Mutating a minibinder against a DUF6265 domain-containing protein

The target is a DUF6265 domain-containing protein from Sphaerotilaceae.

Target sequence: MLATLLLAAGLSASPADLAFMQGSWEGRLGSLQLQERWTDAAGGLMLGVARNLKGEGAARRAVGFEFLRIEFRQDGSVVYVAQPQGRPPTEFRLTALETGSARFENPQHDHPKSIRYRLEGPDDLVAELEGTEGTQRFRFQRAPSGER

Starting binder sequence: MEEEVVRRFIERLERYPDEFSGPIIALLERVLEEEDPERRVAAIEDAAGAILRVYGDPLAFAPVYEALERLKRR

All the structures and binding outcomes described here are computed predictions, and none comes from an experiment.

Mutant 1. The starting binder is our first working design, the one against which a mutant is judged. Y65->L changes a tyrosine in its fourth helix that lies against target L29 and L32. Predicted affinity is essentially unchanged. The leucine holds no steady contact with the target, while binder P58 reaches target L34 and the backbone of binder V54 hydrogen-bonds to target R87. Either the ring contributes little or these gains offset its loss. We keep the tyrosine.

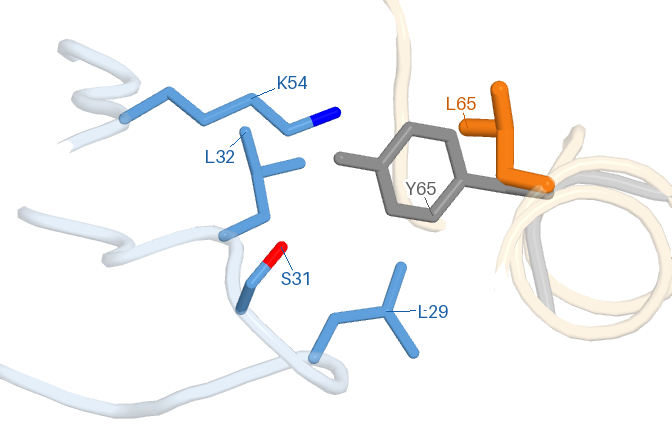
Y65->L beside target L29, S31, L32 and K54, with the old side chain in gray, the new one in orange and target residues in blue. Dashes in these pictures mark polar contacts in a single prediction; some don't hold up in repeat predictions, and the text doesn't count them.

Mutant 2. Y16->L replaces a binder loop residue that rests against target D110. The modelled interaction is about as strong as before. Leucine touches the same aspartate, and binder R12 forms a salt bridge to it. The aromatic ring seems dispensable, but a leucine has nothing to offer a carboxylate, and the mutation is not kept.

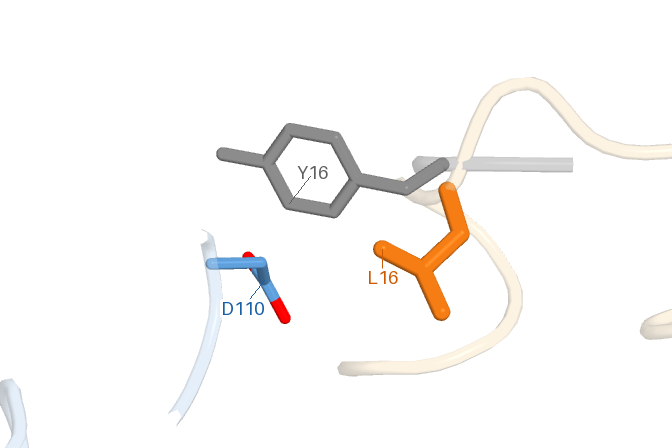
Y16->L next to target D110.

Mutant 3. Binder E69, in helix 4, hydrogen-bonds to both the side chain and the backbone of target S31, and E69->D shortens it by a methylene. This mutant is less likely to bind, by the model. It cannot be placed on the target with confidence, so there are no new contacts to read. Since the charge is the same, the likely problem is reach to the serine's loop. E69 stays.

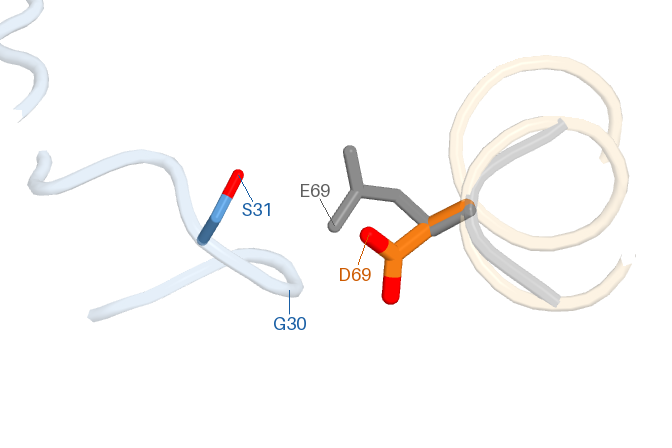
E69->D laid onto the working design's pose, with target G30 and S31.

Mutant 4. L52->P is in the binder's third helix, where the leucine leans on target L32. Predicted affinity is lower, and no reliable binding mode emerges. Proline gives up much of the hydrophobic side chain and has no amide hydrogen for the helix. It may also disturb neighbouring binder R53, whose backbone hydrogen-bonds to target Q85. We leave L52 alone.

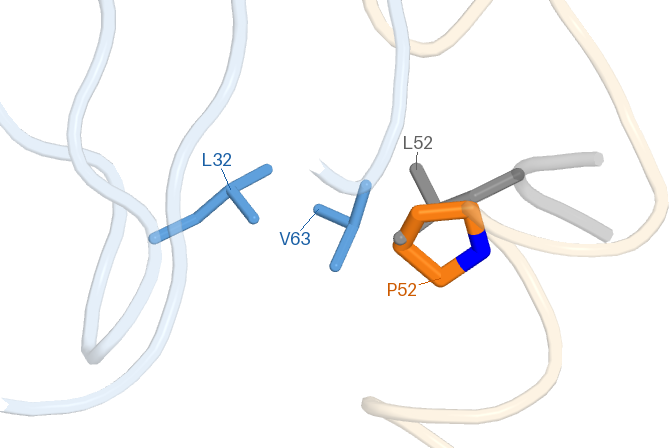
L52->P with target L32 and V63.

Mutant 5. F20->L, in binder helix 2, replaces a ring that only grazes target R87. The model sees no real difference in binding. Leucine is just as marginal a contact, which suggests a position at the rim. The backbone bond from binder V54 to target R87 appears again, along with a salt bridge from binder E69 to target K54, but these bring no net benefit. The working design is unchanged.

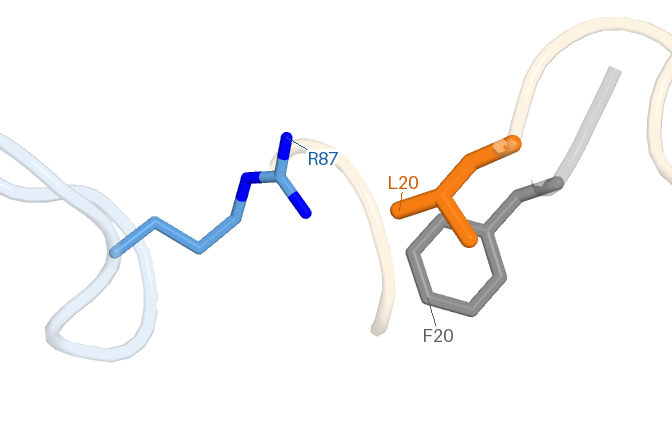
F20->L near target R87.

Mutant 6. Binder A62, in helix 4, sits against target L29 and F138, and A62->L puts a larger hydrophobic group there. The modelled interaction gets weaker, and the position of the binder becomes uncertain. Leucine suits these neighbours chemically, so I suspect size: the methyl probably fills the available room, and more bulk would hold the helix off the target's strands. A62 is retained.

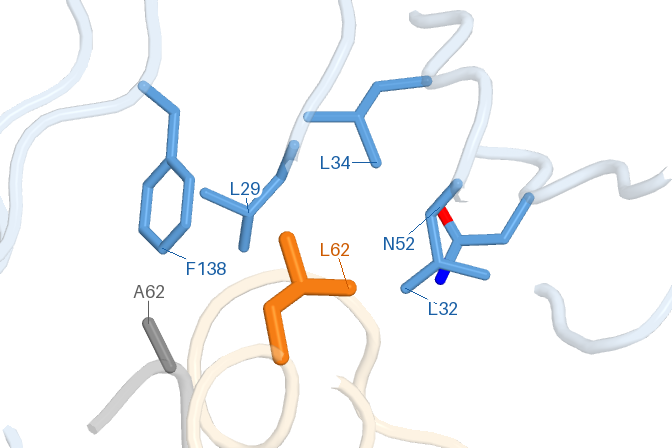
A62->L among target L29, L32, L34, N52 and F138.

Mutant 7. V54->L changes a residue in binder helix 3 that makes only glancing contact with target R87. Predicted affinity stays about level. The leucine hardly engages the arginine either. The hydrogen bond seen at this position in earlier mutants uses the backbone, so the side chain may matter little. We stay with valine.

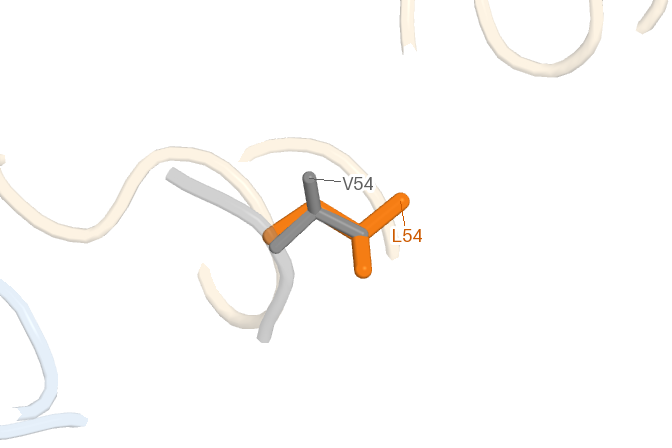
V54->L, with no target residue close enough to be drawn.

Mutant 8. In binder helix 1, R12 lies along target H111, and R12->N makes it short and neutral. By the model, binding becomes less likely, and no trustworthy complex is produced. Asparagine probably cannot span the distance to the histidine, and it removes a positive charge near target D110. The arginine remains.

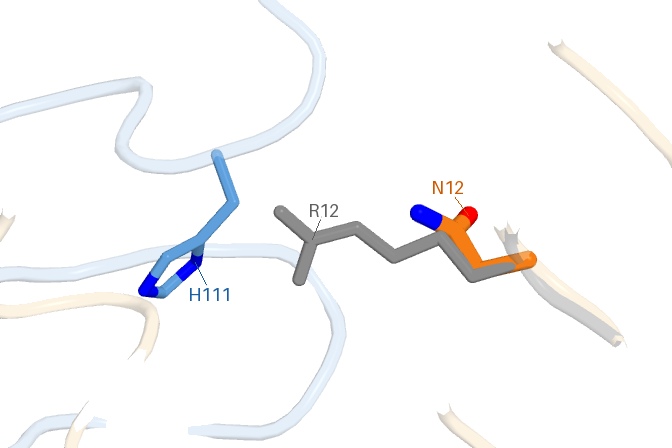
R12->N laid onto the working design's pose, with target H111.

Mutant 9. E66->L replaces a glutamate in binder helix 4 that rests on target L29. Predicted affinity is higher. The leucine keeps that contact, now pairing one nonpolar side chain with another, which probably avoids the cost of partly burying a carboxylate. Elsewhere, binder L52 meets target V63, and binder D57 touches the target's own E66. The backbone bond from binder V54 to target R87 also forms, though we have seen it appear without benefit. This mutant becomes the working design.

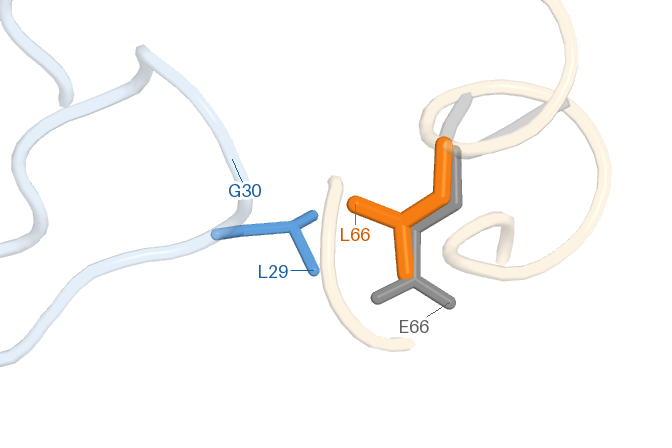
E66->L beside target L29 and G30.

Mutant 10. With L66 in place, F20->W enlarges the binder ring that brushes target R87. The modelled interaction is neither stronger nor weaker to any useful degree. Tryptophan can stack well with arginine, but here it stays at the fringe of contact. Smaller and larger hydrophobic residues have both made little difference, and we keep F20.

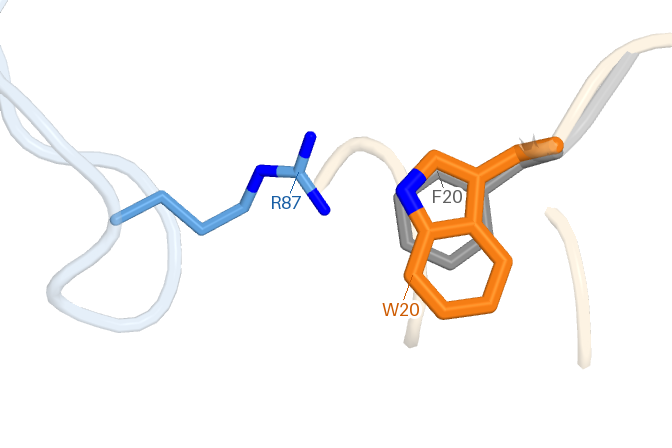
F20->W near target R87.

Mutant 11. R12->H returns to the binder arginine that lies against target H111. Predicted affinity is much lower, and the model cannot settle on a docked arrangement. Like asparagine, histidine is shorter than arginine and is mostly uncharged at neutral pH. Together the two mutants suggest a need for length, positive charge or both, although neither shows why this loss is so large. R12 stays.

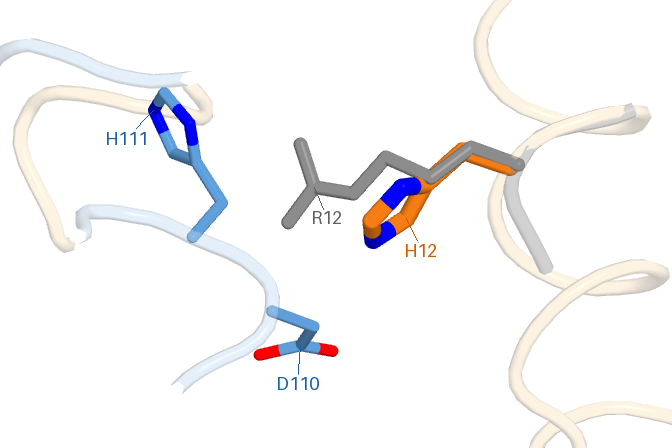
R12->H laid onto the working design's pose, with target D110 and H111.

Mutant 12. Binder L59, early in helix 4, contacts target L129, F138 and F140, and L59->R puts a charge among them. The modelled interaction gets stronger. The arginine still lies against L129 and F138, while its tip forms salt bridges with target E36 and E66 and a hydrogen bond with target Y117. The site evidently has a hydrophobic wall with acidic groups beyond it, and arginine can serve both. Its charge may also ease the close approach of binder D57 to target E66. R59 joins L66 in the working design.

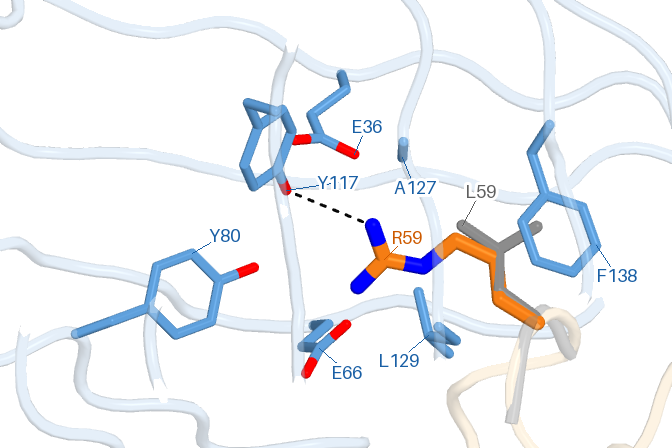
L59->R with target E36, E66, Y80, Y117, A127, L129 and F138.

Mutant 13. L66->Y swaps the binder leucine on target L29 for an aromatic residue. The result is far less likely to bind, by the model. Tyrosine still touches L29, but neighbouring binder Y65 loses a hydrogen bond it was making to target K54. The contacts alone hardly explain so large a drop. With leucine favored over both glutamate and tyrosine, my inference is that the spot suits a nonpolar side chain of moderate size. We keep L66.

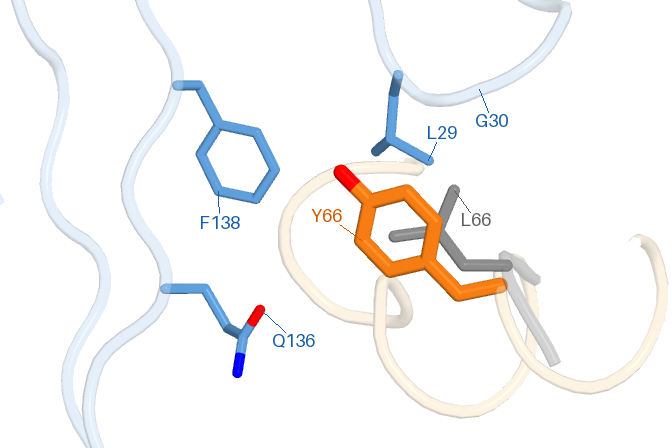
L66->Y with target L29, G30, Q136 and F138.

Mutant 14. In the working design, binder Y65 lies against target L29 and L32 and hydrogen-bonds to target S31 and K54; Y65->F removes its hydroxyl. There is no appreciable shift in predicted affinity. Phenylalanine keeps the leucine contacts and gives up the hydrogen bonds, which therefore seem to be worth little. That also argues against the lost K54 bond as the main cause of the previous result. Y65 remains.

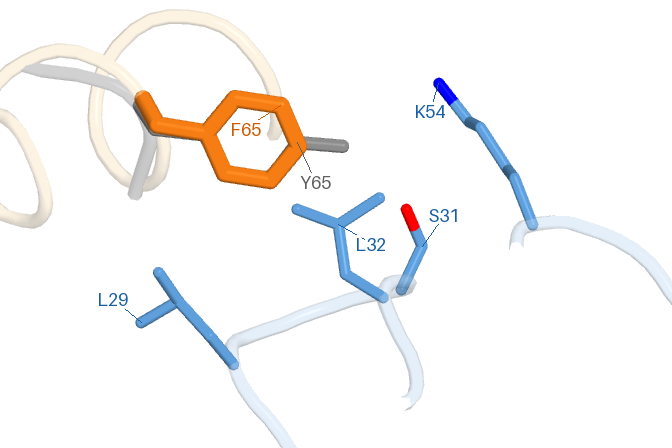
Y65->F beside target L29, S31, L32 and K54.

Mutant 15. Y16->N puts a small polar residue in the binder loop where tyrosine rests on target D110. Predicted affinity comes out higher. Asparagine keeps the contact and adds a hydrogen bond to the aspartate, which leucine could not do in mutant 2. Binder R12 also hydrogen-bonds to the backbone of target H111 and lies against target E133, forming a salt bridge with it. The gain may come from both the new amide and the better-seated arginine. N16 is carried into the working design.

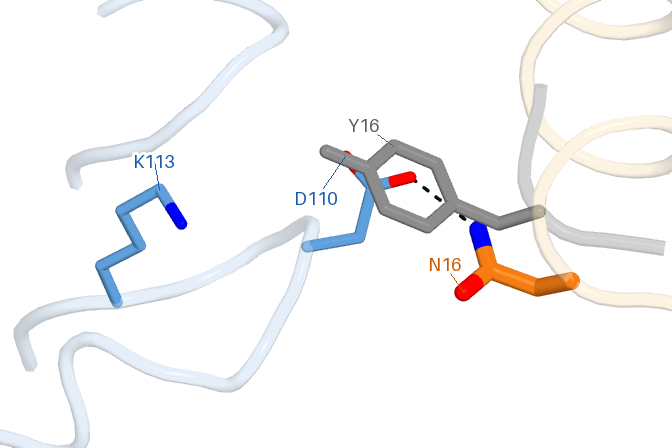
Y16->N with target D110 and K113.

Mutant 16. A60->G removes a methyl in binder helix 4 that only skims target H111, P112 and L129. The modelled interaction gets weaker. Glycine stays loosely near H111 and P112, but other binder contacts shift. R12 loses its bond to the backbone of target H111 and now touches target D110, P58 trades target L32 for F138, and R59 loses a hydrogen bond to target Y80. Glycine's flexibility probably loosens the start of the helix, which positions P58 and R59. We keep A60.

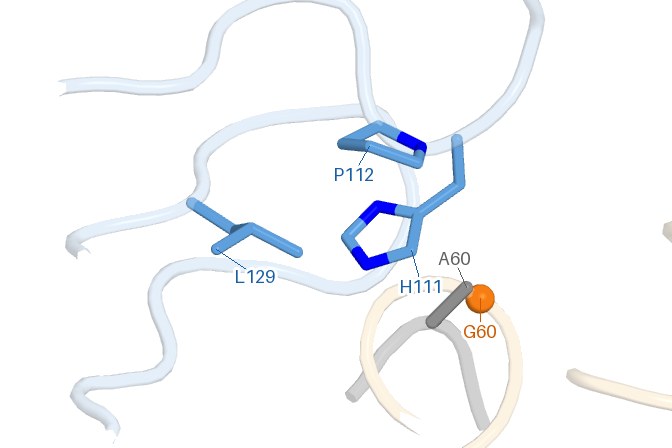
A60->G near target H111, P112 and L129.

The best design overall is mutant 15, which carries Y16->N/L59->R/E66->L. Its predicted affinity is much higher than that of the starting binder, and its interface is modelled with confidence.

Final binder sequence: MEEEVVRRFIERLERNPDEFSGPIIALLERVLEEEDPERRVAAIEDAAGAILRVYGDPRAFAPVYLALERLKRR

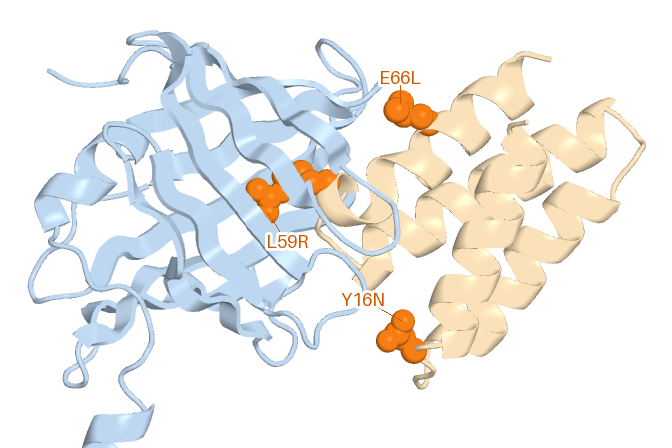
The whole final complex, with the target in pale blue, the binder in pale orange and the side chains changed by Y16->N/L59->R/E66->L as orange spheres.

The predictions favor a binder that covers the target's hydrophobic strand residues L29, L32, L34 and F138 with closely fitted side chains. On the binder, that means leucine at 52, proline at 58, a small alanine at 62 and leucine at 66. At 59 they favor arginine, long enough to pass target L129 and F138 and reach target E36, E66, Y80 and Y117.

Around this core, the model prefers binder R12 against target H111 and E133, a small hydrogen-bonding residue such as N16 at target D110, and a full-length E69 for target S31. In the final model, binder R15 and D18 add salt bridges to target D110 and R87, and the backbone of binder R53, V54 and G56 bonds to target Q85, R87 and N52, though these contributions are not tested separately. Binder positions 20, 54 and 65 tolerate the hydrophobic swaps tried, with no predicted gain. The changes to avoid, by the model, are extra bulk at 62, tyrosine or glutamate at 66, shorter residues at 12 or 69, proline at 52 and glycine at 60.